Client: The target is D-aminoacyl-tRNA deacylase, the enzyme that clears wrongly attached D-amino acids from tRNA. The binder is a minibinder of 66 residues. These are the two sequences.

Target: MRAVIQRVLGASVSVDGQVISSIGKGLLVLVGIDRYDEPPDRALILKKILSAKLFDDQDGGSWKRSVKDIDGEVLCVSQFTLFANFKGAKPDFHESMSTIPGSAYYHAFLDEIRSAYIPERIKDGRFGAMMQVSLTNDASYIFISTSSSLSILDESTSS

Starting binder: MKLRFRIGDSEWEAELTEDGFVYIYRVDRPGSFIVYVDSDDDDLLRDAVASHQALNGAPVTLEEIQ

This is the structural model for those sequences.
């Protein structure tokens, strides 16, 4: 199991032009599920997500607090392209878990991370849907991605 | 342990910590990073770079920094 974690001031998921989920300050987490993933794999990943010290303390000390320490939110989005292998111009996803077992695994992961934190602060997208993800990066990164195409827009600004 | 790589004209670094986090950032914007985690620790740094490439859709030239 893999995850890509982004520190955000806010994030949302849209399907067919409709926002279906959103968070404030916290983490955007793109989750990839391998075809051989077992329950210990997701337990390890959820622990890393919730314990990562990516937030500053009250005095501006860098990377002192976890998402739990700041009472932040977590938006999880399934992203099978994290296990992509490219063959010429066409991606190959044979290492990814198939749709039905992958959906069950992902929802078990969501149940477990909700239990390890606060259910109301764990949001998700729609598994298997074409999603657009919008975020405001805490370091001014902005990117929009979907399950079928991915781009990261880096707009760092310093003041 | 670090790996330097390129996406288009941008130069990137991936840094593996002792606790199994991989921090990925543009060399010119190190405060703006993403974090990669994997439940399999084999080739963690290379897998992190490959996953980042898949998200960006660009070729990667790998350069290891020792």
């Amino acid at each position: 199991m893999r995850a890509v974690i982004q520190r955000v001031l806010g994030a949302s998921v849209s399907v067919d032009g409709q926002v279906i989920s959103s968070i404030g300050k916290g983490l955007l987490v793109l989750v990839g599920i391998d075809r051989y993933d077992e329950p210990p794999d997701r337990a390890l990943i959820l622990k890393k997500i919730l314990s990562a010290k990516l937030f500053d303390d009250q005095d501006g000390g860098s990377w002192k607090r976890s998402v739990k320490d700041i009472d932040g939110e977590v938006l999880c989005v399934s992203q099978f392209t994290l296990f992509a292998n490219f063959k010429g111009a066409k991606p190959d996803f044979h290492e990814s878990m198939s749709t039905i077992p992958g959906s069950a695994y992902y929802h078990a992961f969501l149940d477990e991370i909700r239990s390890a934190y606060i259910p109301e602060r764990i949001k998700d997208g729609r598994f298997g849907a074409m999603m657009q993800v919008s975020l405001t990066n805490d370091a001014s990164y902005i990117f929009i991605s979907t399950s079928s195409s991915l781009s990261i827009l880096d707009e760092s600004t310093s003041s | 342990m670090k790996l330097r790589f390129r996406i288009g004209d941008s130069e990137w670094e991936a840094e593996l910590t002792e606790d199994g986090f991989v921090y990925i950032y543009r060399v010119d914007r190190p405060g703006s990073f993403i974090v990669y985690v994997d439940s399999d620790d084999d080739d963690l740094l290379r897998d992190a770079v490959a996953s980042h490439q898949a998200l960006n859709g660009a070729p990667v030239t790998l350069e290891e920094i020792q």

Where does the binder sit?

Consultant: It covers the target's first strand, from Arg2 to Arg7, and the surfaces beside it: the helix carrying Asp41, Ile45 and Lys48, the loop from Ala52 to Leu54, Trp63, and the stretch from Asp138 to Phe143. The binder's strand 4 runs along that first strand, with backbone hydrogen bonds from Val35 to the target's Ile5 and from Val37 to its Ala3. Strand 3 and helix 1 add side-chain contacts on either side. Both the structures and the outcomes we discuss are computer predictions, and no experiment has tested them.

Client: The starting design is the baseline, then. The first candidate is R29G + I34L. What do those residues do beforehand?

Consultant: Arg29, in a binder loop, forms a salt bridge with the target's Asp154. Ile34, at the start of strand 4, rests against the target's Val4. The pair of replacements is predicted to be tolerated, with no real change, so the baseline stays. Gly29 touches nothing steadily, while Leu34 keeps Val4 and adds the target's Gln6. Leucine is as greasy as isoleucine, which probably helps it fit here, but the two effects can't be separated.

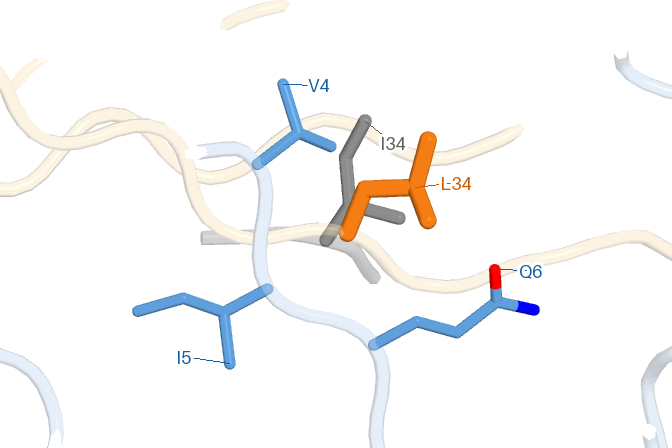
I34L, with the old side chain in gray, the new one in orange and the target's Val4, Ile5 and Gln6 in blue. In every panel, a dashed line is a polar contact in that particular model; the text goes by what most predictions agree on, which may be fewer bonds.

Client: Next is F21W, on strand 3.

Consultant: Phe21 lies over the target's Lys48 and Ala52. Trading it for the larger tryptophan is expected to reduce affinity, a plain loss, and the baseline is unchanged. Trp21 still touches both Lys48 and Ala52, so the contact list doesn't explain the result. The extra bulk may simply fit less well.

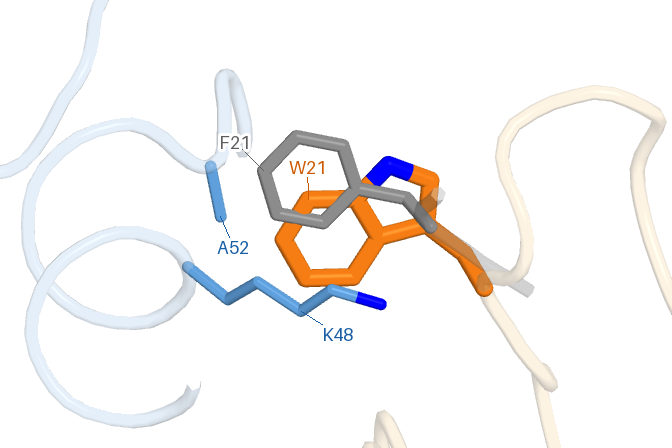
F21W beside the target's Lys48 and Ala52.

Client: What about S32F? That puts a large aromatic ring in a loop.

Consultant: Ser32 makes only slight contact with the target's Ala139 and Tyr141. The predicted effect is neutral, and the replacement is not carried forward. Phe32 lies against the target's Asn137 instead, and the binder's Ile34 picks up Gln6 as the pose shifts. A ring beside a polar asparagine is probably no great asset.

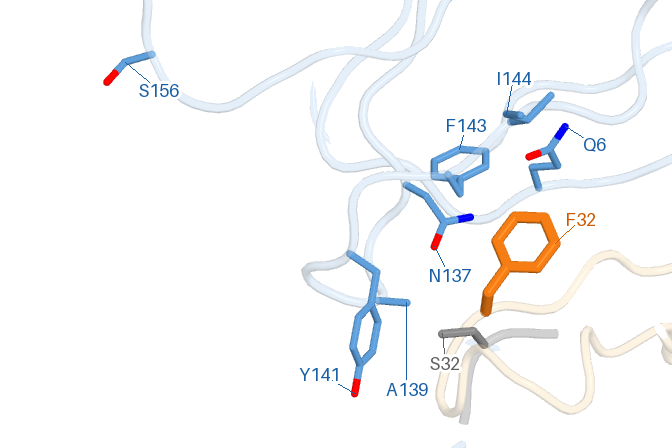
S32F near the target's Asn137, Ala139 and Tyr141.

Client: The next candidate is Y23Q + I34P, which changes strands 3 and 4 together.

Consultant: Tyr23 packs against the target's Leu54 and Trp63, and Ile34 against its Val4. Together the replacements are predicted to be damaging, and the loss is large. The baseline holds. The model no longer settles on a believable pose, so there are no new contacts to read. Glutamine gives up an aromatic ring and proline is a poor fit for a strand, so either could contribute, and this candidate can't say which matters more.

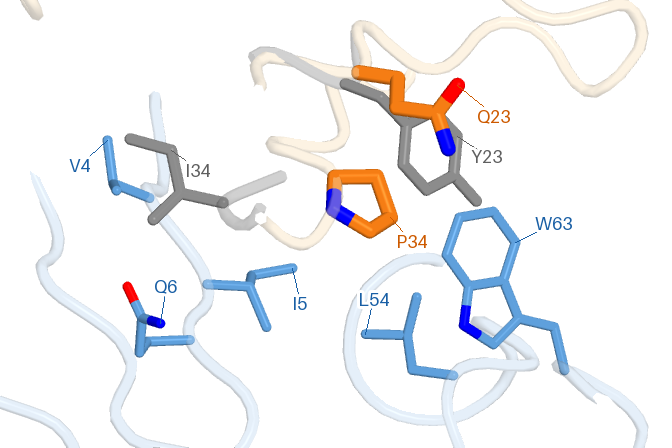
Y23Q and I34P, laid onto the earlier pose, with the target's Val4, Leu54 and Trp63.

Client: Now I34F + S39R. The first keeps position 34 greasy, and the second puts a positive charge at the end of strand 4.

Consultant: Ile34 has its contact with the target's Val4. Ser39 is busier: its backbone pairs with the target's Met1, and its side chain hydrogen-bonds to Met1's backbone and to Asp41. Predicted affinity is about level with the baseline, which therefore stays. Phe34 touches Val4 and Gln6. Arg39 keeps the backbone pairing and forms salt bridges with the target's Asp34 and Asp37. Those opposite charges plausibly make up for the serine's lost hydrogen bonds, though the binder's Tyr36 also loses its contacts with the target's Arg2.

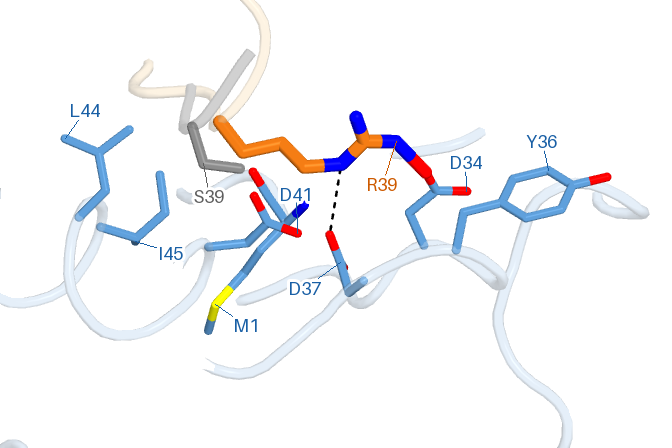
S39R among the target's Asp34, Asp37 and Asp41.

Client: And S39F, alone at that same position?

Consultant: The same serine contacts are at stake, with the target's Met1, Asp41 and Ile45. Here there is a large predicted loss, and the baseline remains. No trustworthy pose comes out. Phenylalanine can neither hydrogen-bond through its side chain nor pair with the acidic residues nearby, which may be why it fares worse than serine or arginine.

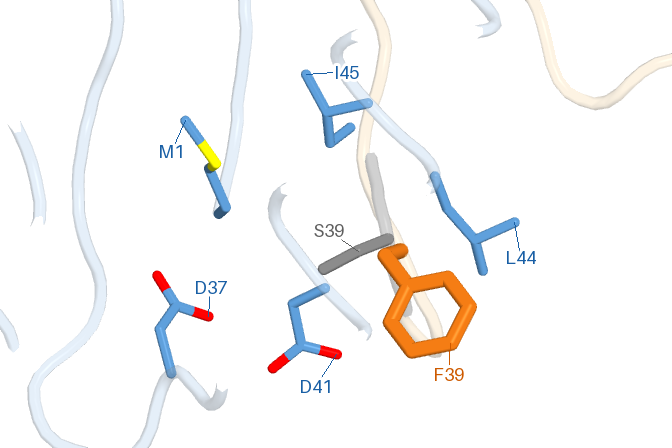
S39F near the target's Met1, Asp37 and Asp41.

Client: R29Y returns to the loop arginine. Does its salt bridge matter?

Consultant: Arg29 is again the partner of the target's Asp154. Replacing it with tyrosine is predicted to be tolerated, without a gain, so the arginine stays in the baseline. Tyr29 turns up against the target's Tyr141, and the link to Asp154 is gone. Since the outcome is level, that salt bridge probably contributes little to the prediction.

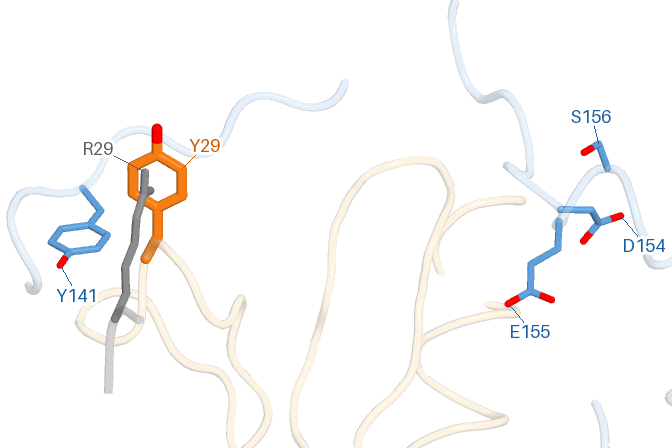
R29Y between the target's Tyr141 and Asp154.

Client: V37R is in the middle of strand 4.

Consultant: Val37 pairs through its backbone with the target's Ala3, and its side chain nestles among Ala3, Ile5, Ile45 and Lys48. The predicted effect is strongly negative, and the baseline is kept. Once more, no reliable pose is left to examine. A long, charged arginine probably suits a mostly greasy pocket badly, and Lys48 would repel its charge.

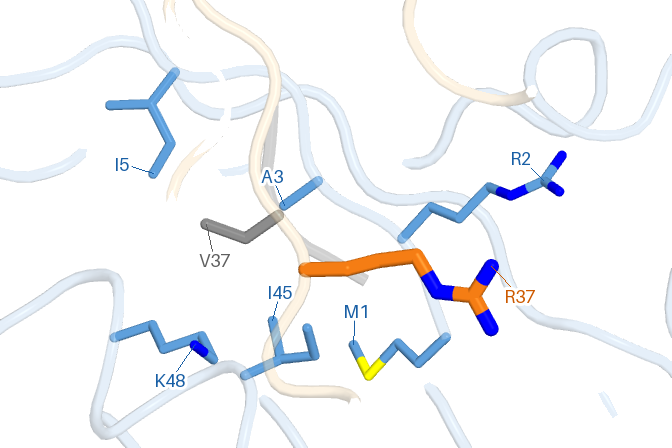
V37R, laid onto the earlier pose, beside the target's Ala3, Ile5, Ile45 and Lys48.

Client: Then F21W + I34Q. The tryptophan has already been tried alone.

Consultant: Phe21 covers the target's Lys48 and Ala52, and Ile34 covers Val4. Predicted affinity is far lower for the pair, so neither replacement is adopted. The binding pose can't be trusted. Because F21W alone costs less, I34Q probably adds harm of its own, in keeping with a polar side chain replacing a greasy one against valine.

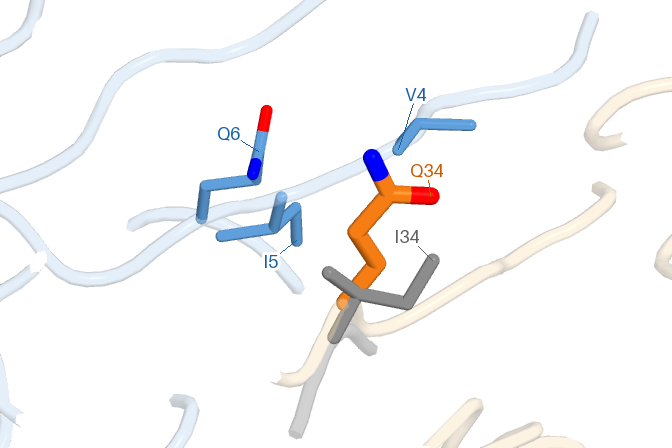
I34Q near the target's Val4, Ile5 and Gln6.

Client: S51V moves to helix 1.

Consultant: Ser51's side chain hydrogen-bonds to the backbone of the target's Leu82. The replacement is expected to enhance affinity, a plain gain, and S51V is carried forward into a new baseline. Val51 gives up the hydrogen bond and instead packs against the side chains of Leu82 and Arg2. A greasy side chain beside leucine is a likely reason for the gain.

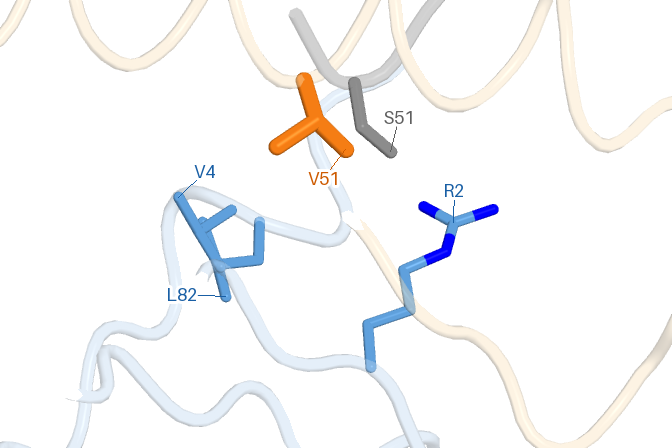
S51V between the target's Arg2 and Leu82.

Client: With Val51 in place, consider R6S, on strand 1.

Consultant: Arg6 makes no steady contact with the target. Swapping it for serine brings no meaningful predicted change, and the baseline stays as it is. Ser6 makes no steady contact either. The pose shifts a little, and the binder's Leu55 no longer reaches the target's Leu30, apparently at no cost.

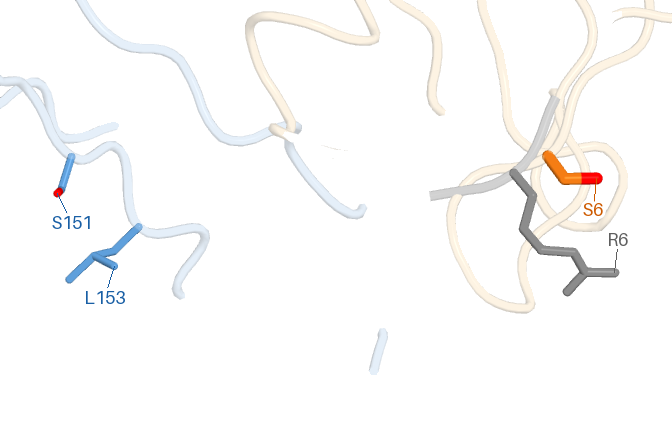
R6S, with the target's Ser151 and Leu153 the nearest residues drawn.

Client: E63L swaps a charge for a greasy side chain near the binder's end.

Consultant: Glu63 sits in a loop, away from any steady target contact. The candidate is predicted to be on a par with the baseline and is not adopted. Leu63 finds no contact of its own. Elsewhere, the backbone hydrogen bond from the binder's Asp19 to the target's Lys48 disappears, yet the prediction hardly responds.

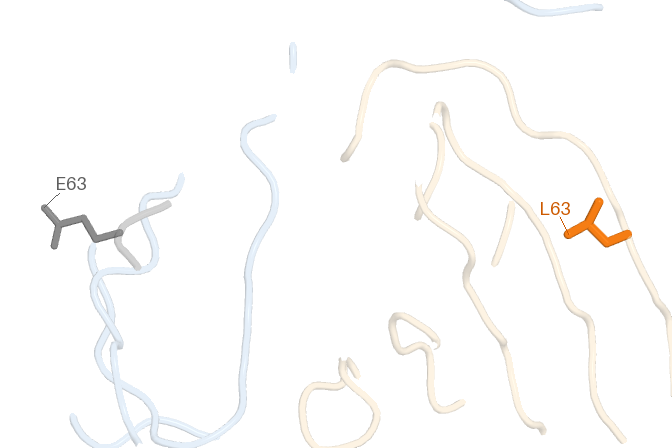
E63L, with the old binder laid onto the new pose and no target residue close enough to draw.

Client: R4Q is on strand 1 again.

Consultant: Like Arg6, Arg4 has no steady contact with the target. Its replacement is predicted to be tolerated, neither helping nor hurting, so Arg4 stays. Gln4 is just as idle. In the shifted pose the binder's Arg26 gains the target's Tyr141, while Leu55 loses Leu30. With no direct contact at stake, a level result is unsurprising.

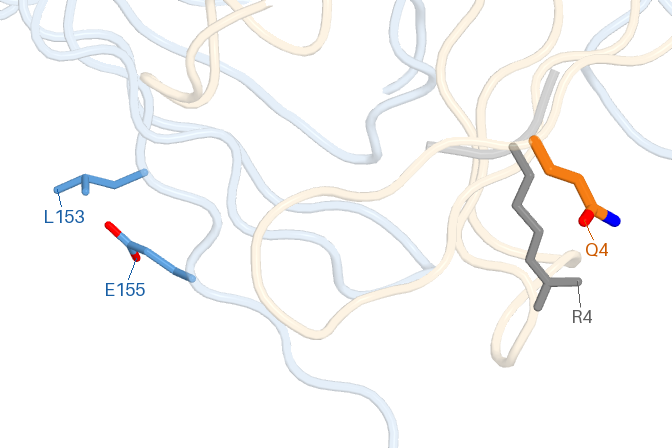
R4Q, with the target's Leu153 and Glu155 drawn.

Client: F5V + V60I seems conservative: greasy for greasy, twice.

Consultant: Neither Phe5, on strand 1, nor Val60, in a loop, holds a steady contact with the target. Even so, the pair is predicted to be damaging, by a wide margin, and the baseline is untouched. The predicted complex loses its dependable pose. Target contacts don't explain this. The residues may support the binder's own fold, where size matters, but that is a guess, and the two can't be told apart.

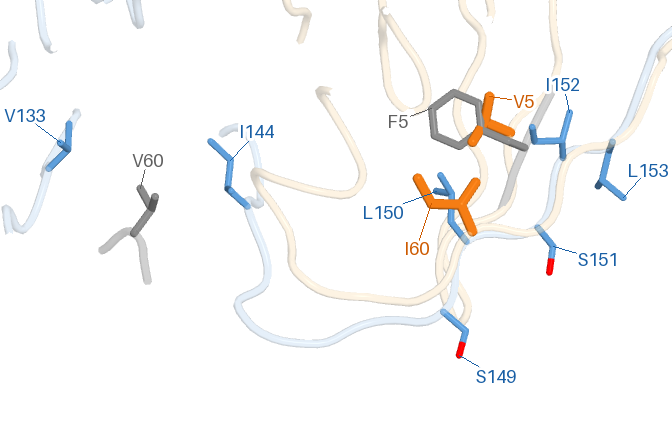
F5V and V60I, laid onto the earlier pose, with target residues including Val133, Ile144 and Leu153.

Client: R29D + F33P reverses a charge and puts a proline in the loop before strand 4.

Consultant: In the present baseline Arg29 has no steady contact, while Phe33 packs against the target's Arg7, Leu54 and Trp63. Predicted affinity is higher, a plain gain, and both replacements join Val51 in the baseline. Asp29's side chain hydrogen-bonds to the backbone of the target's Ser140, and Pro33 keeps only Trp63. Around them, the binder's Tyr23 gains a hydrogen bond to the backbone of Lys53, Tyr25 reaches Trp63, and Gly31's backbone bonds to Arg7. The new polar contacts may outweigh the lost ring, but the credit belongs to the pair.

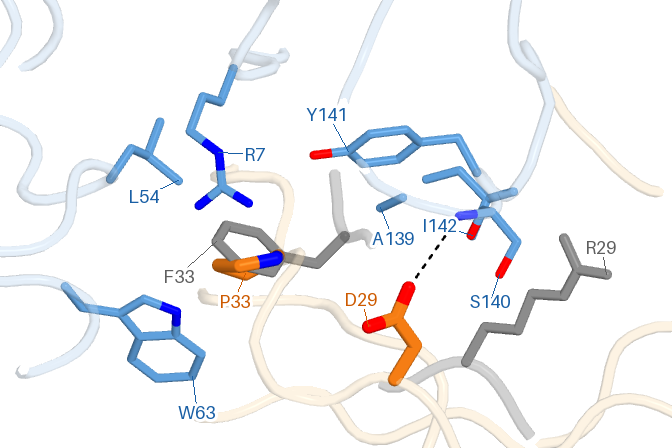
R29D and F33P near the target's Trp63, Ser140 and Arg7.

Client: G20D places an acid close to the target's Lys48. Does it find a partner?

Consultant: Gly20, on strand 3, only grazes Lys48. The predicted effect is neutral, and glycine remains in the baseline. Asp20 also only grazes Lys48, with no salt bridge, so the opposite charge seems to go unused. Some contacts shift elsewhere, such as the binder's Trp12 meeting the target's Tyr141, without a net benefit.

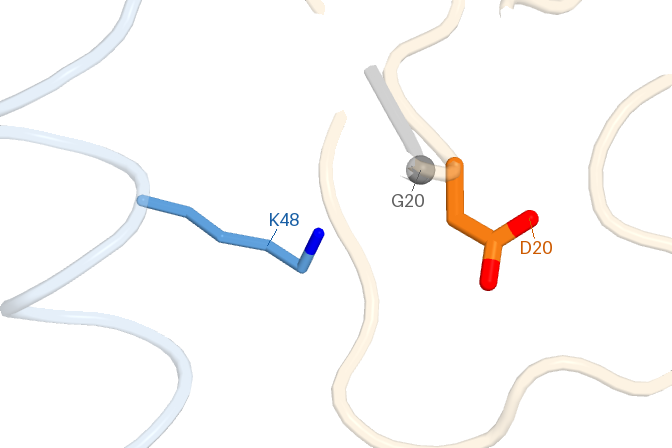
G20D beside the target's Lys48.

Client: Which design stands as the best overall?

Consultant: The baseline carrying S51V, R29D and F33P. Its predicted gain over the starting design is large, and its modelled interface is confident.

Final binder: MKLRFRIGDSEWEAELTEDGFVYIYRVDDPGSPIVYVDSDDDDLLRDAVAVHQALNGAPVTLEEIQ

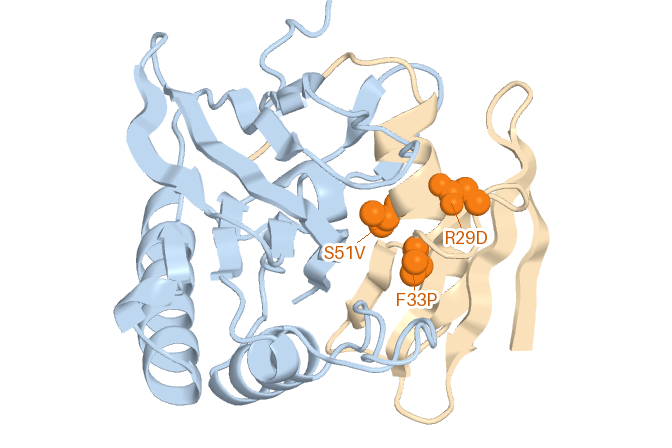
The whole final complex, with the target in pale blue, the binder in pale orange and the changed side chains as orange spheres.

Client: What does this target want from a binder?

Consultant: The predictions favor a strand laid along the target's first strand, with greasy side chains facing its greasy patches. Position 37 carries much of this: valine suits the pocket around Ala3, Ile5 and Ile45, and arginine is to be avoided. Position 34 also wants a greasy side chain. Leucine and phenylalanine are tolerated in combinations, whereas glutamine and proline appear only in candidates that fail badly in prediction.

Position 39 favors a small polar residue, or possibly arginine, near the target's acidic residues, and not phenylalanine. At position 21, phenylalanine is preferred to tryptophan. Tyr23 is worth keeping for its contact near Trp63, though its one replacement came paired with a proline. On helix 1, a greasy residue at position 51 suits Leu82. In the loop, aspartate at 29 with proline at 33 is favored as a pair, while the original salt bridge to Asp154 looks dispensable.

Asp38 and Asp47 both form salt bridges with the target's Arg2, so keeping them is sensible, although no candidate tests them. Positions 4, 6, 20 and 63 tolerate the replacements tried. Positions 5 and 60 call for caution: lack of target contact doesn't make a residue free to change.